The surface this minibinder covers is a greasy one. It lies at the N-terminal end of a Listeria galactoside O-acetyltransferase sequence, where two helices display phenylalanines, leucines and a tryptophan, with a proline-rich loop between them. All structures and binding outcomes here are computational predictions, not measurements.

The target sequence: MFAKFTFSILNRLPMPNRLAPGRFLRHWKNQLAKTLFGSCAANSNLRPNLKLRHTKNIHIGKRSSIGDAARIIATAPVYIGDDVLMAPEVVILTDNHCVNGKTKILDSGTERKPVHIGNDVWIGTRVIILAGAEIPDGCVVAAGAVVPAKKYPPYSVIGGVPAKVIKQER

The starting binder: SKKERRAKAKDALKFVRGMRVDSAKFIGKIEEANRTGEPLEGDPPSPEEDIRNLKRLYKQLTKIEKILEKLLA

A model of the two together, with the target as the first chain:
Amino acid sequence: MFAKFTFSILNRLPMPNRLAPGRFLRHWKNQLAKTLFGSCAANSNLRPNLKLRHTKNIHIGKRSSIGDAARIIATAPVYIGDDVLMAPEVVILTDNHCVNGKTKILDSGTERKPVHIGNDVWIGTRVIILAGAEIPDGCVVAAGAVVPAKKYPPYSVIGGVPAKVIKQER
Amino acid sequence: SKKERRAKAKDALKFVRGMRVDSAKFIGKIEEANRTGEPLEGDPPSPEEDIRNLKRLYKQLTKIEKILEKLLA
């Protein structure tokens, strides 16, 4: 209760990079996230204006970022590794409505699949990461990509809608 | 439980006090650096809006701290 309220206050404040006010906010957001997230490793960078649901299912590694105005709906677990650079306005979803022929979609239920983001990943602005997506170590995800539950090679550049390998080796 | 809720309130008070004290230290350091022109850890001068935001945060933390102190008294 307290941690959520305090985090929401800090979440609204701008965080100038490499200035003391930004370093203060980064530190205290990291400390609060250790109690709010499933796990939050050292020196994570939780940018402003985040929209996070089910934060106990969010796991973030060392020195990784959640970019400005990101939206994460973690109805299933979201795993973010170490040294992840996340640009602004990334969306991460972990559930889908089921579609069963002509049965009304509202009546067809939902399914939930975890999202895995490896280490040393760069996620471009406005990338959408869909339920069950796996982004391996070393990937670069081009801005505007929509990443489905599909296999990608480590250390590749992926992009597009749906995301495909653009460059085999980054 | 009542005991569990009181323990959580004590932890919250410790956390809020730490953040409030730290915010006062940061504000002081930033204002001194801006006044003298001496860089704070290599920083350029902090914009006045960022200082005002920290001061507003300090005031909010002070209010929360007083509420928690009353609850634990």
């Amino acid at each position: 209760m307290f941690a959520k309220f305090t985090f929401s206050i800090l979440n609204r404040l701008p965080m100038p990079n490499r200035l003391a006010p930004g370093r203060f906010l980064r530190h205290w957001k990291n400390q609060l996230a250790k109690t709010l997230f499933g796990s939050c490793a050292a020196n994570s960078n939780l940018r402003p204006n985040l929209k996070l649901r089910h934060t106990k299912n969010i796991h973030i590694g060392k020195r990784s970022s959640i970019g400005d105005a990101a939206r994460i709906i973690a109805t299933a677990p979201v795993y973010i590794g170490d040294d992840v650079l996340m640009a602004p306005e990334v969306v991460i979803l972990t559930d889908n409505h089921c579609v069963n022929g002509k049965t009304k979609i509202l009546d067809s239920g939902t399914e939930r699949k975890p999202v895995h983001i490896g280490n040393d990943v760069w996620i471009g602005t406005r990338v959408i990461i869909l339920a069950g997506a796996e982004i391996p170590d070393g990937c670069v995800v081009a801005a505007g990509a929509v990443v489905p539950a599909k296999k990608y090679p480590p250390y590749s550049v992926i992009g597009g809608v749906p995301a495909k390998v653009i460059k085999q080796e980054r | 439980s009542k005991k569990e809720r009181r323990a959580k309130a004590k932890d919250a008070l410790k956390f809020v006090r730490g953040m409030r004290v730290d915010s006062a230290k940061f504000i002081g350091k930033i204002e001194e650096a801006n006044r003298t022109g001496e860089p704070l850890e290599g920083d350029p001068p902090s914009p006045e809006e960022d200082i005002r935001n920290l001061k507003r945060l300090y005031k909010q933390l002070t209010k929360i701290e007083k509420i928690l102190e009353k609850l634990l008294a």

The binder also had two helices and a connecting loop. On its first helix, Phe15, Met19, Asp22, Ser23 and Phe26 lined the target helix bearing Phe24 and Trp28. In its loop, Asp43 formed a hydrogen bond to the backbone of target Ala20 and a salt bridge with target Arg23. Its second helix reached from target Pro21 to Phe2. Each mutant was built on the template, meaning the best design so far, and compared with it. Swaps always refer to binder residues.

The short version for Met19Phe: likely worse binding. On the first helix, methionine had nestled among target Thr6, Leu10 and Trp28, touching both target helices. The mutant could not be placed reliably, but a rigid ring may fit that space less well than a flexible chain.

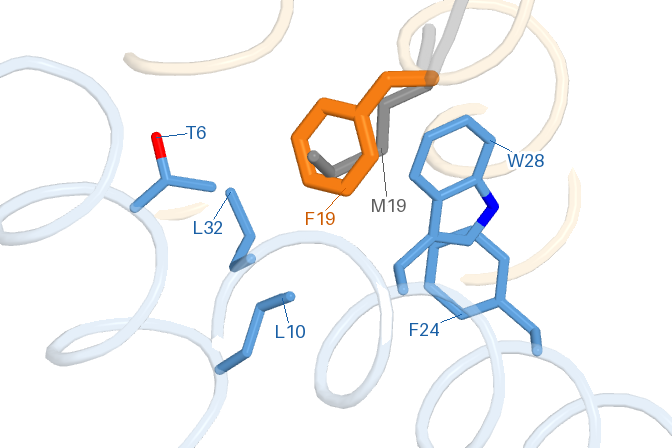
Met19Phe, with the old side chain gray, the new one orange, and target Thr6, Leu10, Phe24, Trp28 and Leu32 blue. Each close-up shows one of several predicted models, with close polar atoms joined by dashes; the text goes by what most predictions agree on, which may be fewer bonds.

With Leu57Ile, binding to the target dropped, per the model. This second-helix leucine had rested against target Leu10 and Phe24, and the mutant's position was uncertain. Isoleucine is just as greasy but branches closer to the backbone, which suggests that shape mattered.

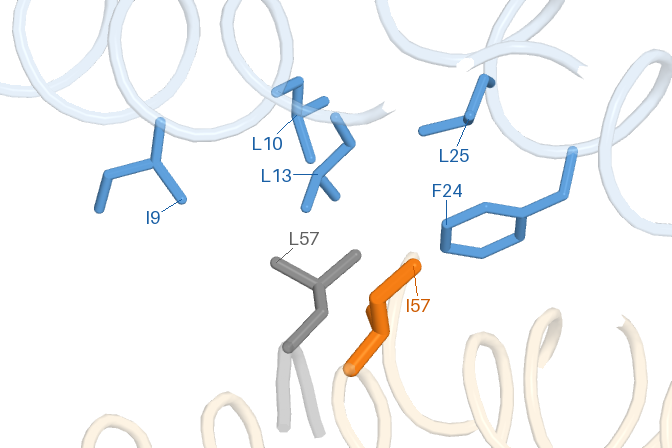
Leu57Ile with target Ile9, Leu10, Leu13, Phe24 and Leu25.

The complex between the target and the Met19Ala mutant was predicted to be looser than the template's. No dependable structure emerged, though a lone methyl group presumably could not span target Thr6, Leu10 and Trp28 as methionine had.

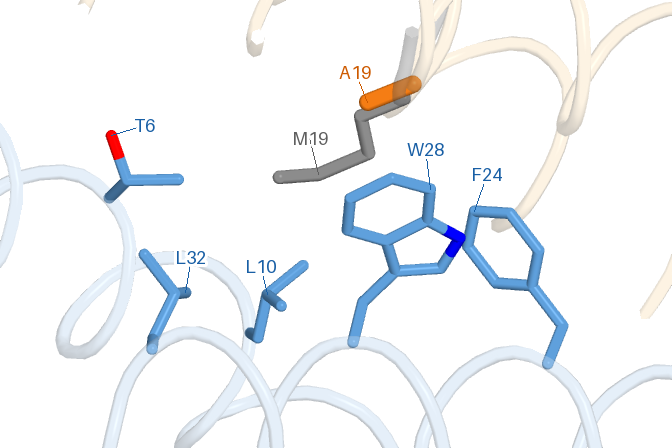
Met19Ala, overlaid on the template's pose, with target Thr6, Leu10, Phe24, Trp28 and Leu32.

For Ser23Ala, the short version was likely weaker binding. The first-helix serine had touched target Phe24, and the model could not settle where the mutant sat. Alanine normally suits a helix, so the missing hydroxyl may have been the cost, although it had made no hydrogen bond to the target.

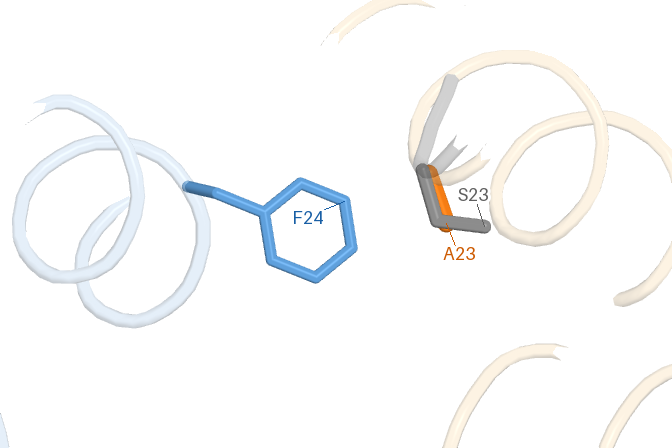
Ser23Ala beside target Phe24.

Pro47Thr was tried, and predicted binding rose sharply. The loop proline had only grazed target Leu19, and threonine made no lasting contact. The gains came along the binder's second helix, where Gln60 met target Ile9, and Ile67 and Leu71 met target Phe2. Removing proline's backbone constraint perhaps let that helix settle onto the target. This mutant became the template.

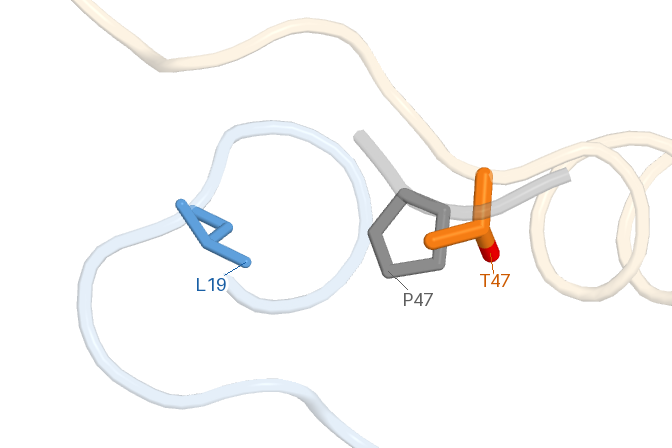
Pro47Thr with target Leu19.

On this template, Met19Ala gave a complex modelled as far less tight. Methionine had been contacting target Thr6, Trp28 and Leu32, and the mutant had no trustworthy placement. The added second-helix contacts apparently could not make up for a gap in the middle of the interface.

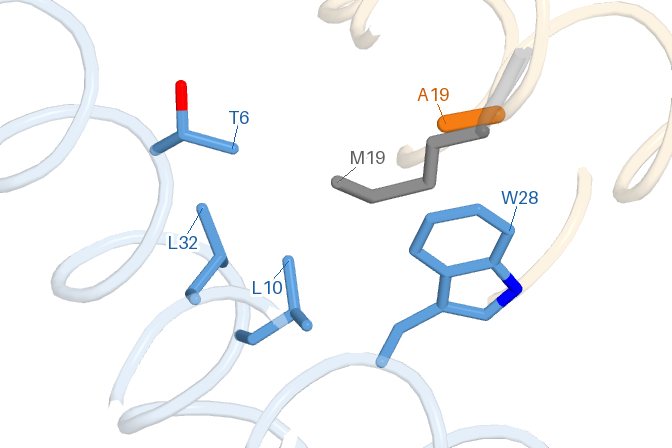
Met19Ala, overlaid on the template's pose, with target Thr6, Leu10, Trp28 and Leu32.

The short version for Ile64Tyr: likely no real change. On the second helix, isoleucine had touched target Phe2 and Phe5, whereas tyrosine touched Phe5 and Thr6. Binder Lys8 and Ala9 picked up target Phe2, but binder Met19 lost target Thr6 and Leu32, and binder Asn53 lost target Leu13. The larger ring seemed merely to redistribute contacts, and the template kept isoleucine.

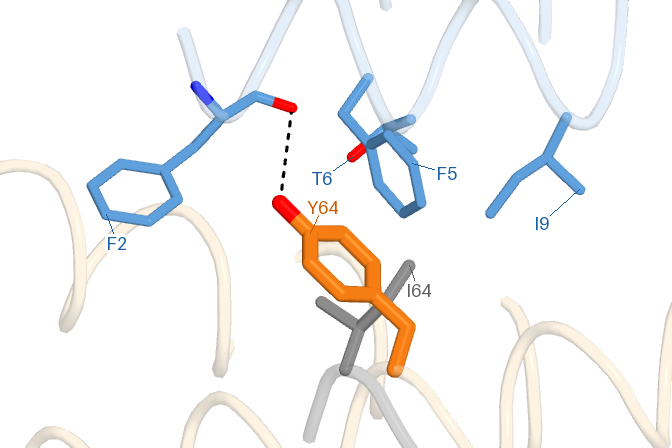
Ile64Tyr with target Phe2, Phe5, Thr6 and Ile9.

With Phe26Leu, binding rose, according to the model. The first-helix phenylalanine had covered target Ala20, Pro21 and Phe24, and leucine kept Ala20 and Phe24. Binder Leu54 replaced Asp50 against target Pro21, while binder Leu57 gained target Phe24. A smaller hydrophobic side chain may have given those second-helix leucines room to close in. The swap joined Pro47Thr in the template.

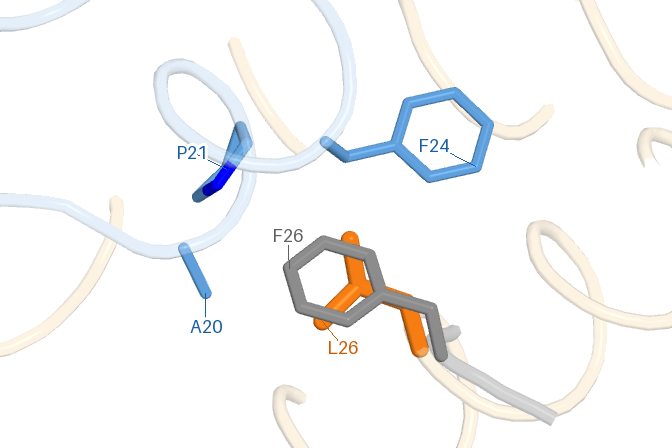
Phe26Leu with target Ala20, Pro21 and Phe24.

The Gly18Tyr/Arg56Asn mutant was predicted to hold the target far less tightly than the template did. On the first helix, tyrosine leaned on target Trp28, which glycine had only brushed, but neighbouring binder Met19 lost target Leu10. Position 56, on the second helix, had no stable target contact before or after. The ring may have disturbed Met19, or asparagine may have weakened its helix; the two effects could not be separated.

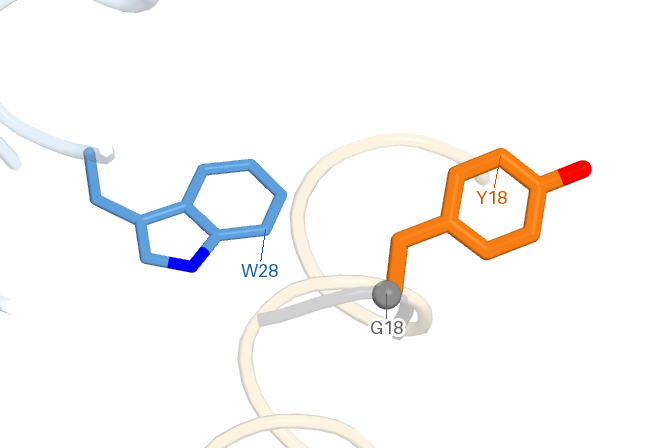
Gly18Tyr beside target Trp28.

In brief, Ser23Tyr/Gln60Leu meant much worse predicted binding. Serine had sat against target Phe24 and glutamine against target Ile9, and the mutant's contacts could not be trusted. Crowding by tyrosine in a serine-sized space was one plausible cause, but the leucine could also have been responsible.

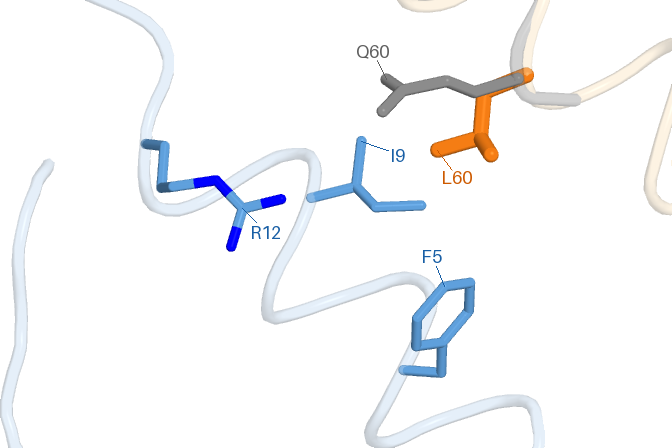
Gln60Leu, overlaid on the template's pose, with target Phe5, Ile9 and Arg12.

Met19Phe was tried on the updated template, and computed binding fell steeply. Methionine had been bridging target Thr6, Leu10 and Trp28, and phenylalanine again left the binder's placement unresolved. With both a ring and a methyl group faring poorly, this site appeared to need length and flexibility together.

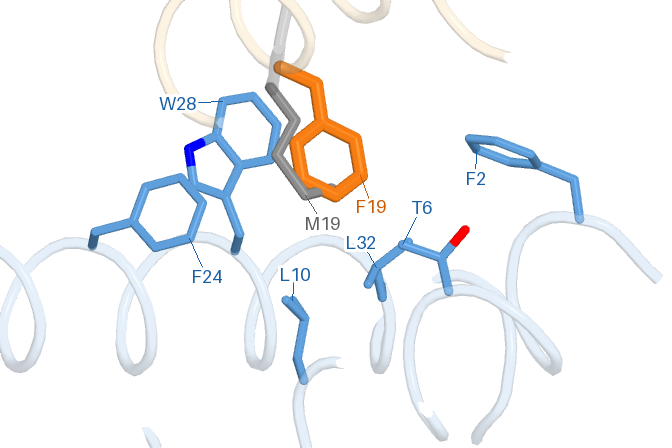
Met19Phe with target Phe2, Thr6, Leu10, Phe24, Trp28 and Leu32.

The complex with the Asp50Met mutant came out far weaker than the template's in the model. Aspartate had lain against target Pro16, and no convincing arrangement was found for methionine. Aspartate near the start of a helix often stabilizes it, so the loss may have involved the binder's own second helix.

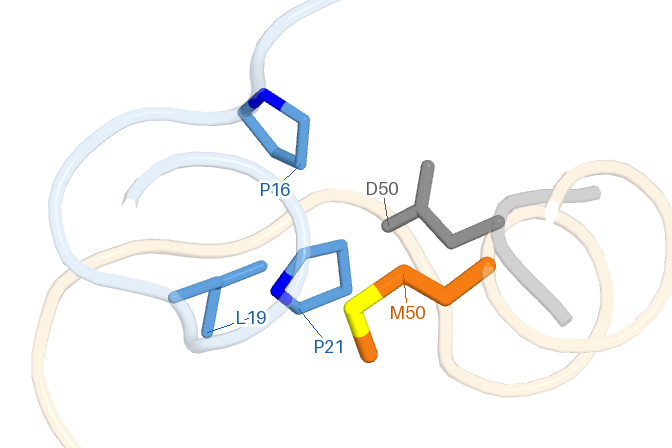
Asp50Met, overlaid on the template's pose, with target Pro16, Leu19 and Pro21.

The short version for Leu26Val/Ser46Arg: likely much worse binding. Leucine had contacted target Ala20 and Phe24, while the loop serine had skimmed target Pro21. The mutant could not be positioned with confidence. Valine is shorter than leucine and less at home in a helix, and arginine brings bulk and positive charge toward a target stretch that already carries arginines, so either could have hurt.

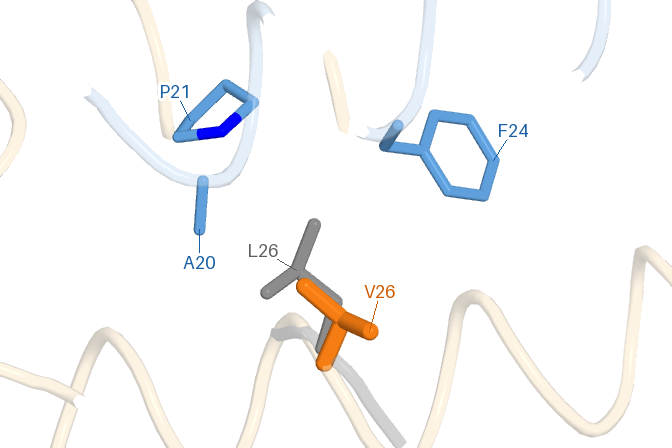
Leu26Val, overlaid on the template's pose, with target Ala20, Pro21 and Phe24.

With Ser23Thr, modelled binding held about steady. Threonine touched target Phe24 more lightly than serine had. Binder Asp22 lost its hydrogen bond to target Trp28, and binder Leu57 lost target Phe24, so the contacts alone did not explain the even result. A small hydroxyl-bearing residue may have been enough here. The template kept serine.

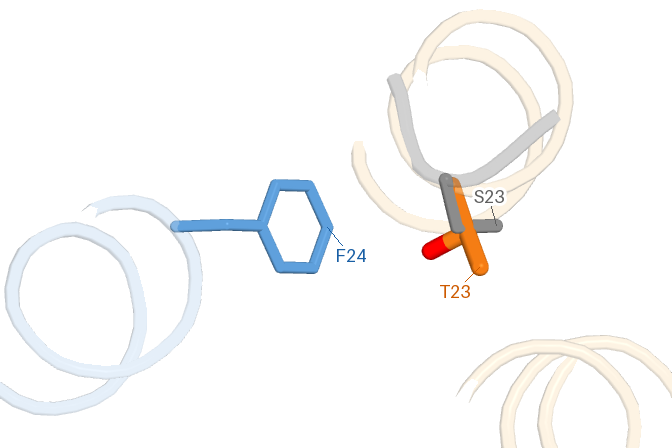
Ser23Thr beside target Phe24.

The Pro44Leu complex was expected to be far less tight than the template's. Proline had rested on target Leu19, and the mutant's placement was unclear. That rigid ring may have held the binder's loop so that Asp43 could reach target Ala20 and Arg23.

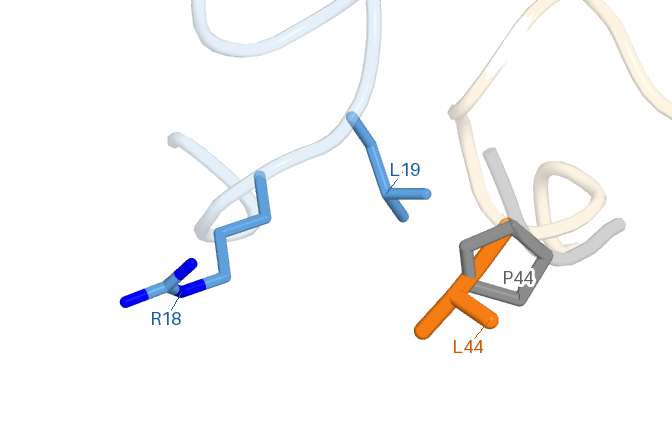
Pro44Leu, overlaid on the template's pose, with target Arg18 and Leu19.

For Gly18Lys/Ser23Thr, the short version was likely better binding. Lysine lay against target Trp28, which glycine had scarcely reached, and threonine kept the contact with target Phe24. Binder Asp22 lost its hydrogen bond to Trp28, and binder Leu54 and Leu57 lost Phe24. Since Ser23Thr alone had been neutral, lysine probably supplied the gain, by itself or together with threonine. Its long chain can lie along an aromatic ring, and it favors a helix more than glycine does. Both swaps entered the template.

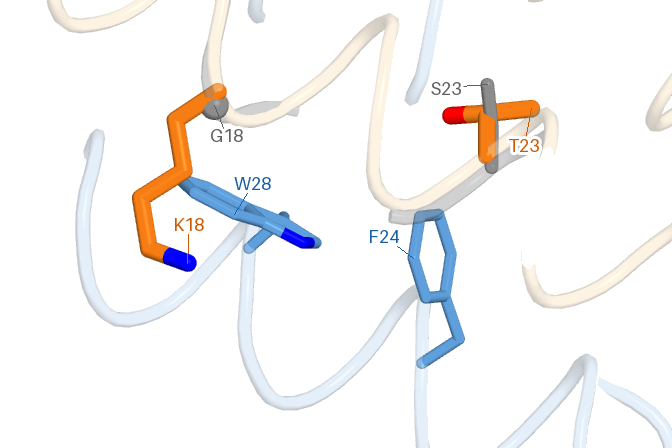
Gly18Lys/Ser23Thr with target Phe24 and Trp28.

Asp50Met was tried on this template, and predicted binding dropped a long way. Aspartate had been making only glancing contact with target Pro16, Leu19 and Pro21, yet replacing it again left no reliable complex. Such faint contacts did not explain the loss, which fitted a role in the binder's own structure.

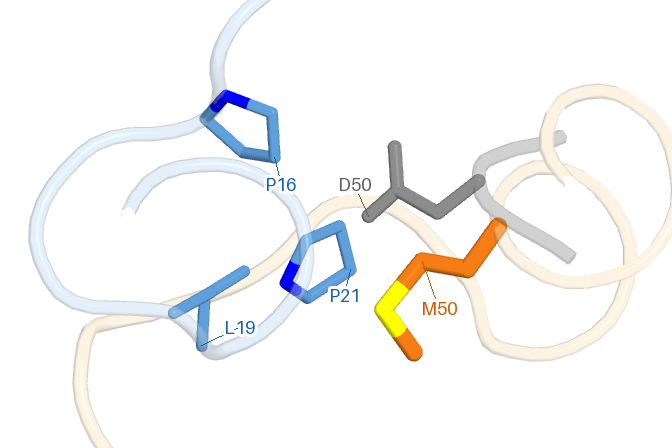
Asp50Met, overlaid on the template's pose, with target Pro16, Leu19 and Pro21.

The best design overall carried Gly18Lys/Ser23Thr/Phe26Leu/Pro47Thr. It was predicted to bind far better than the starting binder, with a confidently modelled interface.

Its sequence: SKKERRAKAKDALKFVRKMRVDTAKLIGKIEEANRTGEPLEGDPPSTEEDIRNLKRLYKQLTKIEKILEKLLA

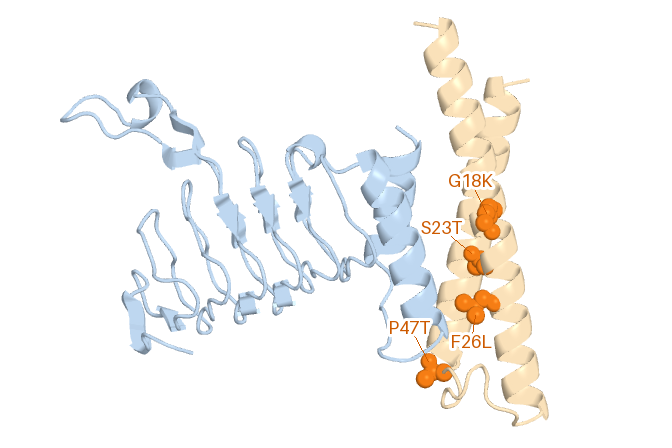
The whole final complex, with the target pale blue, the binder pale orange, and side chains that differ from the start as orange spheres.

The predictions favored a binder that covered both target helices with well-fitted, mostly hydrophobic side chains. At the centre, they preferred flexible Met19 against target Thr6, Leu10 and Trp28, with binder Phe15, Lys18 and Asp22 also surrounding that tryptophan. Against target Phe24, they favored serine or threonine at binder position 23 and leucine at 26. On the second helix, Leu57 covered target Leu10 and Leu13, Gln60 met target Ile9, and Ile64, Ile67, Leu68 and Leu71 gathered around target Phe2.

In the binder's loop, Glu41 and Asp43 paired with target Arg23, though neither was varied. The model favored proline at 44, threonine over proline at 47, and aspartate at 50 just beyond the loop. It disfavored alanine or phenylalanine at 19, alanine at 23, leucine at 44, methionine at 50 and isoleucine at 57. Tyrosine at 18 or 23 and valine at 26 also looked risky, although each was seen only alongside a second swap.